A proline wedged between lysines in a loop is the landmark of this site on the target, an ArnR1-like winged helix-turn-helix domain-containing protein. The binder is a nanobody, and both chains are numbered sequentially, without an antibody numbering scheme.

Target: MDWDKYGFVSASKYRKKVVLALQKKPKTPKEIEEEVGYHLSHVSNTLGELSDEGIVRCLTEKRSKGRVYGLTKLGEEIAQQLVK

Starting nanobody: QVQLVETGGGLVQPGGSLRLSCTASGFTSGDYYSTWYRQAPGKQRELVAVIAVSSNGTNYTDSVRGRFTISRDNTKNMVYLQMNSLKPEDTAVYYCNVGTSDSWGQGTQVTVSS

All structures and binding outcomes here are computational estimates, and none has been measured.

At the start, that proline, target P26, lies against binder Y33 in CDR1 and V50 and A52 in CDR2, while framework residues meet target L59, E61 and V68. Each variant makes substitutions in the incumbent, the best binder so far.

## Variant 1

The substitutions are Y to F at position 33, A to I at 52, S to G at 54 and G to I at 57. Y33 rests on target P26, L59, G70 and L71, hydrogen-bonding to the L71 backbone. In CDR2, A52 touches target P26, S54 hydrogen-bonds to E76, and G57 skims the K24–P26 loop.

This binder is predicted to bind far more weakly than the incumbent. No reliable pose emerges, though lost hydroxyls and added bulk are both plausible causes.

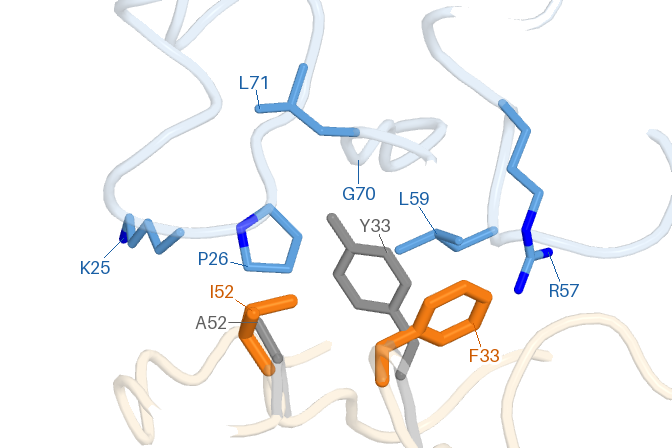
Substitutions at 33 and 52 overlaid on the earlier pose near target P26, L59 and L71, with old side chains gray, new ones orange and target residues blue. In every panel, a dashed line is a polar contact in that particular model; the description keeps to bonds found in a majority of the models.

## Variant 2

G to N at position 57 adds a side chain where glycine grazes target K24–P26.

The predicted effect is detrimental. N57 lies along target K24 and K25 and hydrogen-bonds to the K24 backbone, but binder S55 loses its bond there, so the asparagine may merely displace an existing contact. Binder D102 also nears the like-charged target E61.

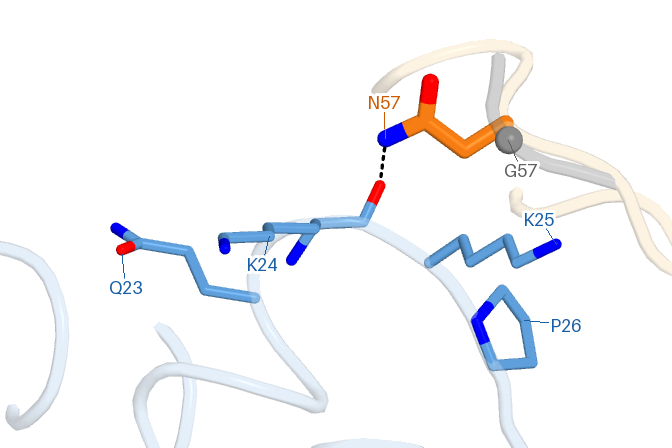
G to N at 57 beside target K24, K25 and P26.

## Variant 3

A to V at position 52 enlarges a contact with target P26, and T to R at 100 replaces a CDR3 residue that brushes target R57.

The prediction is a poorer binder than the incumbent. V52 still touches P26, while R100 presses against R57, suggesting charge repulsion.

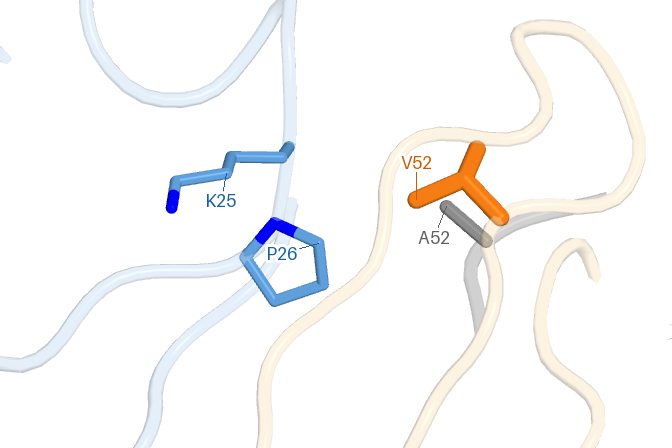
A to V at 52 beside target K25 and P26.

## Variant 4

Y to L at position 32 removes a CDR1 ring resting on target K73, and G to R at 99 changes a CDR3 residue grazing target R57.

Together they produce essentially no net change in predicted binding. L32 touches target T72 and K73, and R99 hardly engages R57. The ring at 32 appears dispensable.

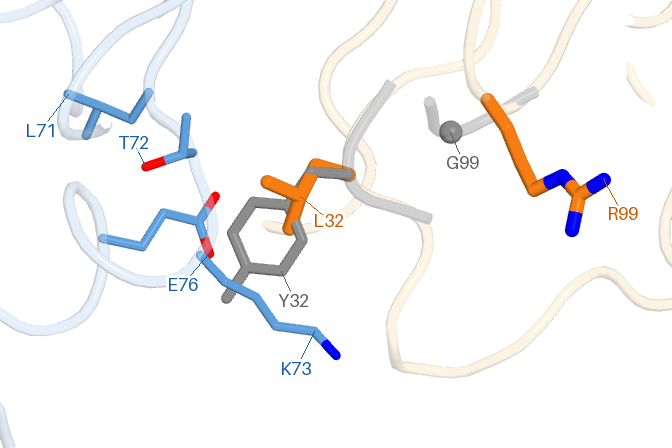
Substitutions at 32 and 99, with target T72, K73 and E76.

## Variant 5

This combines Y to Q at position 32, Y to S at 33, G to R at 57 and N to R at 59. The tyrosines cover target K73 and the P26/L59 patch, and G57 skims the lysine loop. N59, in CDR2, hydrogen-bonds to target E31 and the P26 backbone.

These push predicted binding sharply downward, leaving no dependable pose. Losing the Y33 ring and adding arginines near lysines could both hurt.

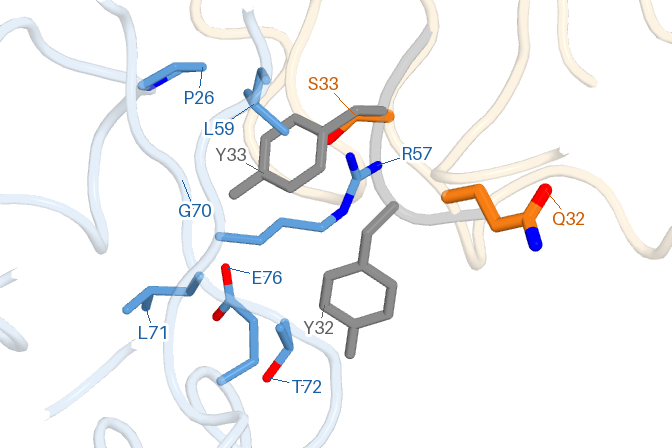
Substitutions at 32 and 33 overlaid on the earlier pose near target P26, L59 and L71.

## Variant 6

Next come Y to F at position 32, S to D at 54, G to P at 57 and N to L at 59. The originals contact target K73, E76, the lysine loop (lightly) and P26/E31, respectively.

This binder is expected to bind much more weakly, and its placement is uncertain. Aspartate could repel E76, and leucine cannot reproduce asparagine's side-chain hydrogen bonds.

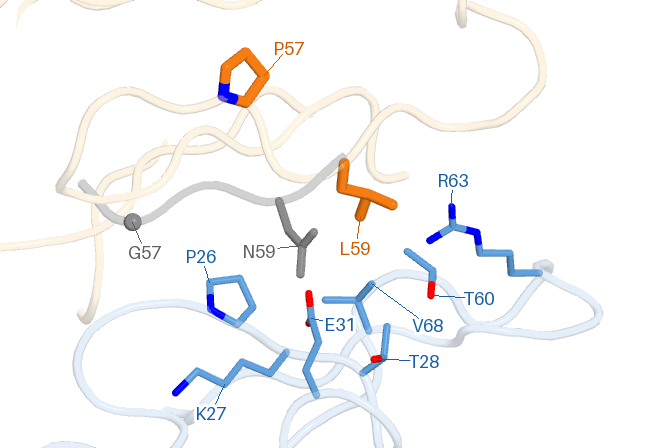
Substitutions at 57 and 59, with target P26, K27 and E31.

## Variant 7

G to D at position 57 and T to A at 100 alter light contacts with the target's lysine loop and R57, respectively.

The predicted effect is severely detrimental, with no trustworthy pose. Such faint original contacts do not explain the loss.

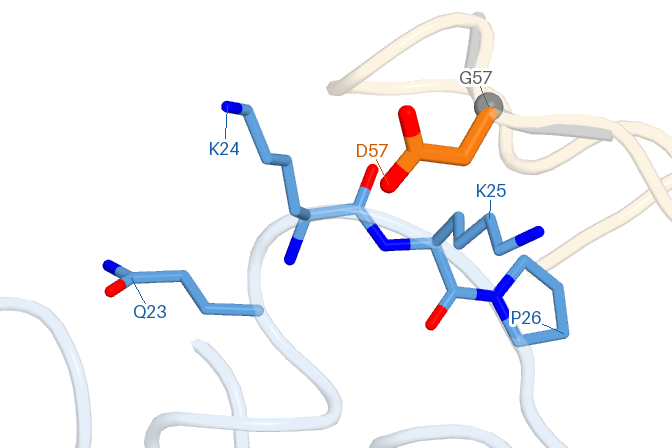
G to D at 57 overlaid on the earlier pose near target K24–P26.

## Variant 8

Here we have Y to L at position 32, Y to E at 33, N to H at 59 and T to N at 100. The old residues meet target K73, the P26/L59 patch, P26/E31 and, faintly, R57.

The model points to a poorer binder. The pose shifts and L32 loses steady contact. E33 forms a salt bridge with target R57, H59 keeps the E31 bond, and N100 bonds to the T60 and E61 backbone. These apparently cannot offset losses that include Y33's grip on P26 and L71.

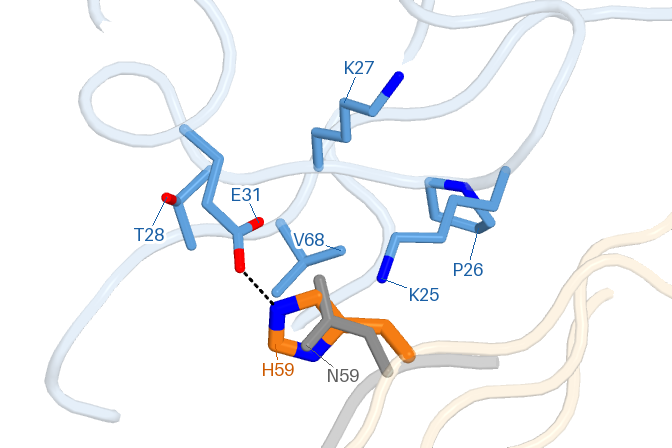
N to H at 59 beside target P26, E31 and V68.

## Variant 9

S to H at position 54 replaces the serine hydrogen-bonded to target E76.

It produces no appreciable change in predicted binding. H54 leans on E76 without that bond, suggesting the serine's bond is replaceable.

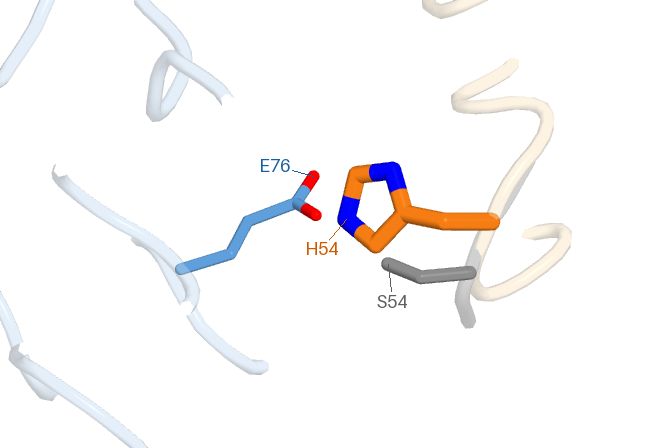
S to H at 54 beside target E76.

## Variant 10

Y to D at position 32 swaps the ring on target K73 for a short acid.

Basically, this pushes predicted binding upward. D32 forms a salt bridge with target R57, and complementing that charge seems worth more than covering K73. Binder A52 loses its P26 contact. This becomes the incumbent.

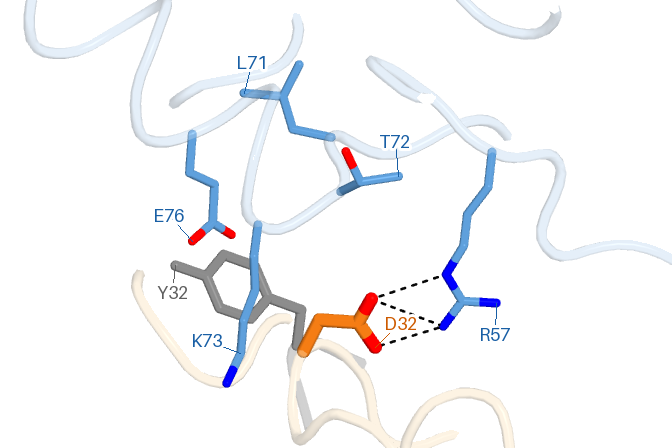
Y to D at 32, with target R57 and K73.

## Variant 11

The substitutions are V to P at position 53, S to R at 54, G to N at 57 and S to G at 101. V53 and S101 have no stable contacts, S54 bonds to target E76, and G57 grazes the lysine loop.

This binder is predicted to bind more strongly, and all four carry forward. R54 forms a salt bridge with E76, and N57 lies along target K24 and K25, bonding to the K24 backbone. P53 and G101 make only glancing contacts, and framework hydrogen bonds rearrange. Since N57 alone was unfavorable, its value probably depends on context. The salt bridge is a plausible contributor, but is not isolated.

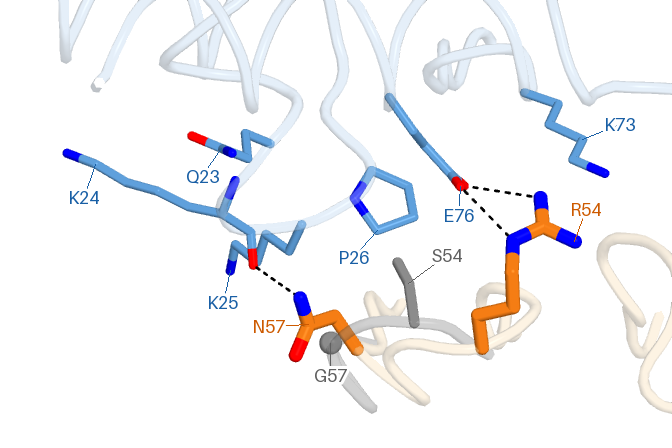
Substitutions at 54 and 57, with target K24, K25 and E76.

## Variant 12

This tries D to N at position 32, N to Y at 57, T to N at 100 and G to S at 101. D32 pairs with target R57, N57 bonds to the K24 backbone, and the other two brush R57 and E61.

The predicted effect is strongly detrimental. N32 and S101 make no steady contact, Y57 touches the lysines without hydrogen bonding, and N100 only skims target C58–E61. The lost polar links likely matter.

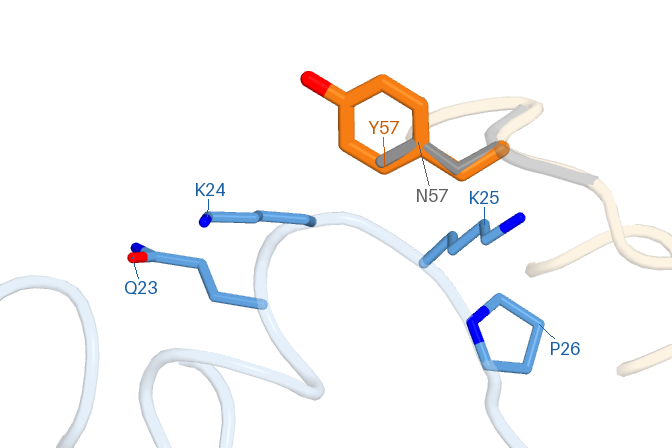
N to Y at 57 beside target K24 and K25.

## Variant 13

G to A at position 99 and T to N at 100 change CDR3 residues that scarcely reach target R57.

The prediction is a better binder, which becomes the incumbent. A99's backbone hydrogen-bonds to R57, N100 bonds to R57 and the backbone of target C58 and L59, and both rest on L59. N100 also appeared in two weaker variants, so it may need A99 or an otherwise intact interface.

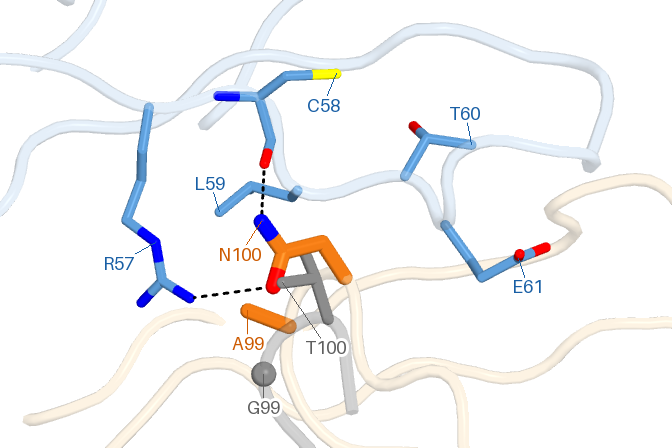
Substitutions at 99 and 100 along target R57, C58 and L59.

## Variant 14

Now take D to L at position 32, Y to T at 33, R to F at 54 and N to G at 57. The originals hold target R57, the P26/L59 patch, E76 and K24, respectively.

They produce a large loss in predicted binding. L32 and T33 disengage, F54 moves onto target T72 and K73, and G57 only grazes the loop. Losing both salt bridges and the ring probably explains it.

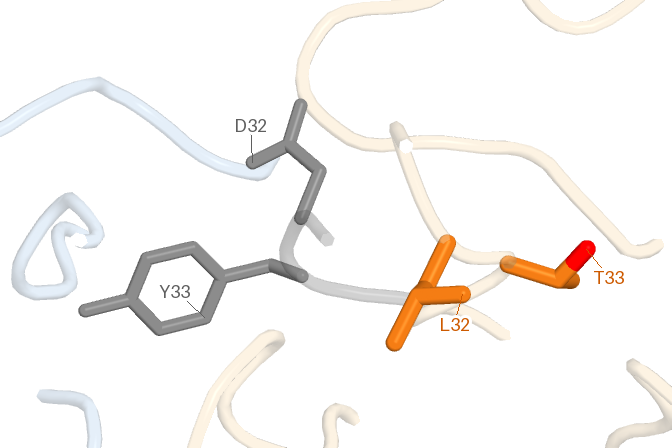
Substitutions at 32 and 33, with the old binder overlaid on the new pose and no target residue near enough to draw.

## Variant 15

This combines Y to F at position 33, R to N at 54, N to S at 59 and D to P at 102. The first three hydrogen-bond or pair with target L71, E76 and P26/E31, while D102 brushes E61.

Predicted binding heads steeply downward, without a credible pose. Several polar contacts are disturbed at once, so the cause is unresolved.

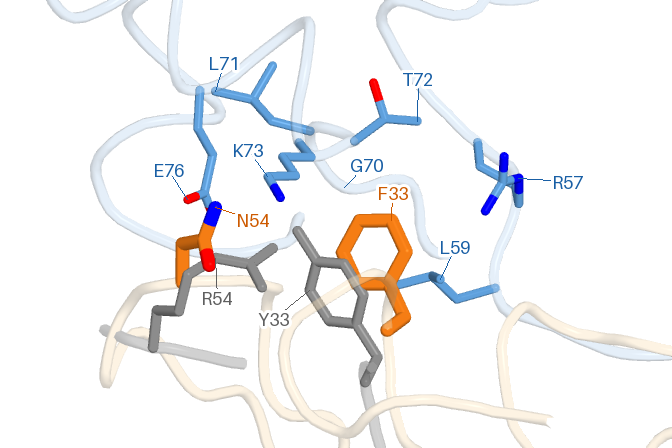
Substitutions at 33 and 54, with target L59, L71 and E76.

## Variant 16

The substitutions are D to N at position 32, A to S at 52, N to G at 56 and N to Y at 57. D32 and N57 hold target R57 and K24, while A52 and N56 lack steady contacts.

This binder is expected to be far weaker. N32 hydrogen-bonds to R57 without the charge pairing, Y57 loses the K24 bond, and binder A99 loses its bond to R57. S52 and G56 add little contact. The pattern echoes variant 12, implicating the shared changes at 32 and 57.

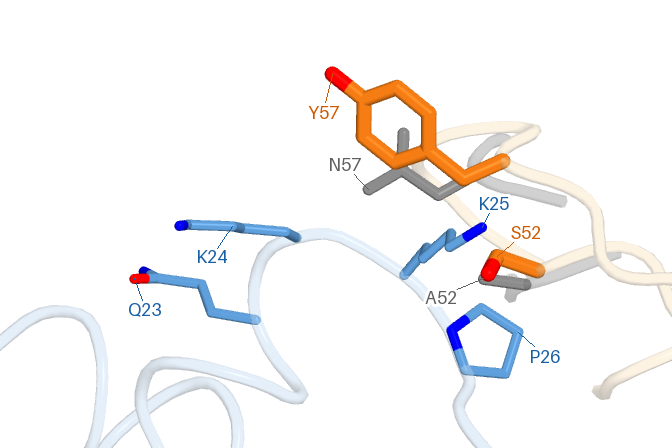
Substitutions at 52 and 57, with target K24, K25 and P26.

## Variant 17

Here are Y to F at position 33, R to L at 54, N to D at 57 and N to K at 100. The originals bond to target L71, E76, K24 and R57–L59, respectively.

The computed effect is heavily detrimental, and no convincing pose remains. Besides the lost bonds, K100 could repel target R57.

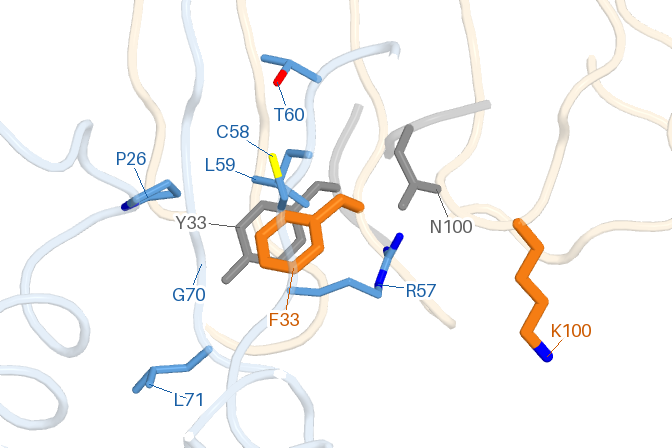
Substitutions at 33 and 100, with target P26, R57 and L59.

## Variant 18

N to W at position 57 replaces the amide that lies along target K24 and K25 and bonds to the K24 backbone.

The prediction is a much poorer binder with no settled pose. Tryptophan is probably too bulky here and unable to preserve that bond.

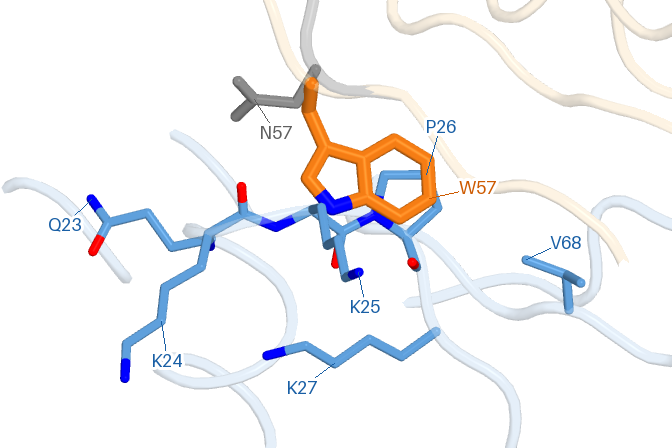
N to W at 57 overlaid on the earlier pose near target K24–K27.

## Variant 19

This makes Y to M at position 33, R to M at 54, N to V at 57 and T to G at 58. The first three hold target L71, E76 and K24, while T58 brushes K25.

They produce a large predicted loss. M33 touches target L59, G70 and L71 but gives up P26 and the hydrogen bond. M54 contacts E76 without a salt bridge, V57 rests only on K25, and G58 still grazes it. Nonpolar contact seems a poor replacement for these polar links.

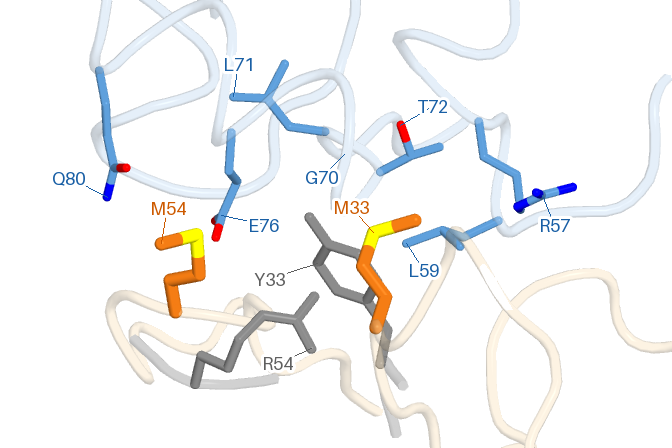
Substitutions at 33 and 54, with target L59, L71 and E76.

## What this target wants

The best design is variant 13, which includes the substitutions of variants 10 and 11. It is predicted to bind far better than the start, with a confidently modelled interface.

Final nanobody: QVQLVETGGGLVQPGGSLRLSCTASGFTSGDDYSTWYRQAPGKQRELVAVIAPRSNNTNYTDSVRGRFTISRDNTKNMVYLQMNSLKPEDTAVYYCNVANGDSWGQGTQVTVSS

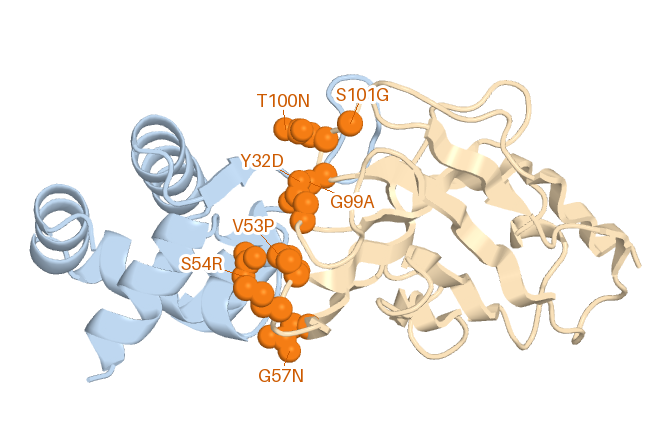
The final complex, with the target pale blue, the binder pale orange and side chains that differ from the start as orange spheres.

The predictions favor keeping binder Y33 over target P26 and L59, bonded to the L71 backbone, and binder N59 bonded to target P26 and E31. Every variant replacing either fared worse, though always alongside other changes. Binder framework residues Y37, Q44, R45 and L47 support the interface along target E61–V68.

They also favor complementary charges: an acid at binder 32 for target R57, the one gain isolated by a single substitution, and arginine at 54 for target E76. Compact residues suit the backbone contacts, with A99 and N100 along target R57–L59 and, in the right context, N57 at K24.

The predictions argue against aromatics or aspartate at binder 57, positive charge at 100, and trading the salt bridges for nonpolar contact. Of these, only tryptophan at 57 was tested alone.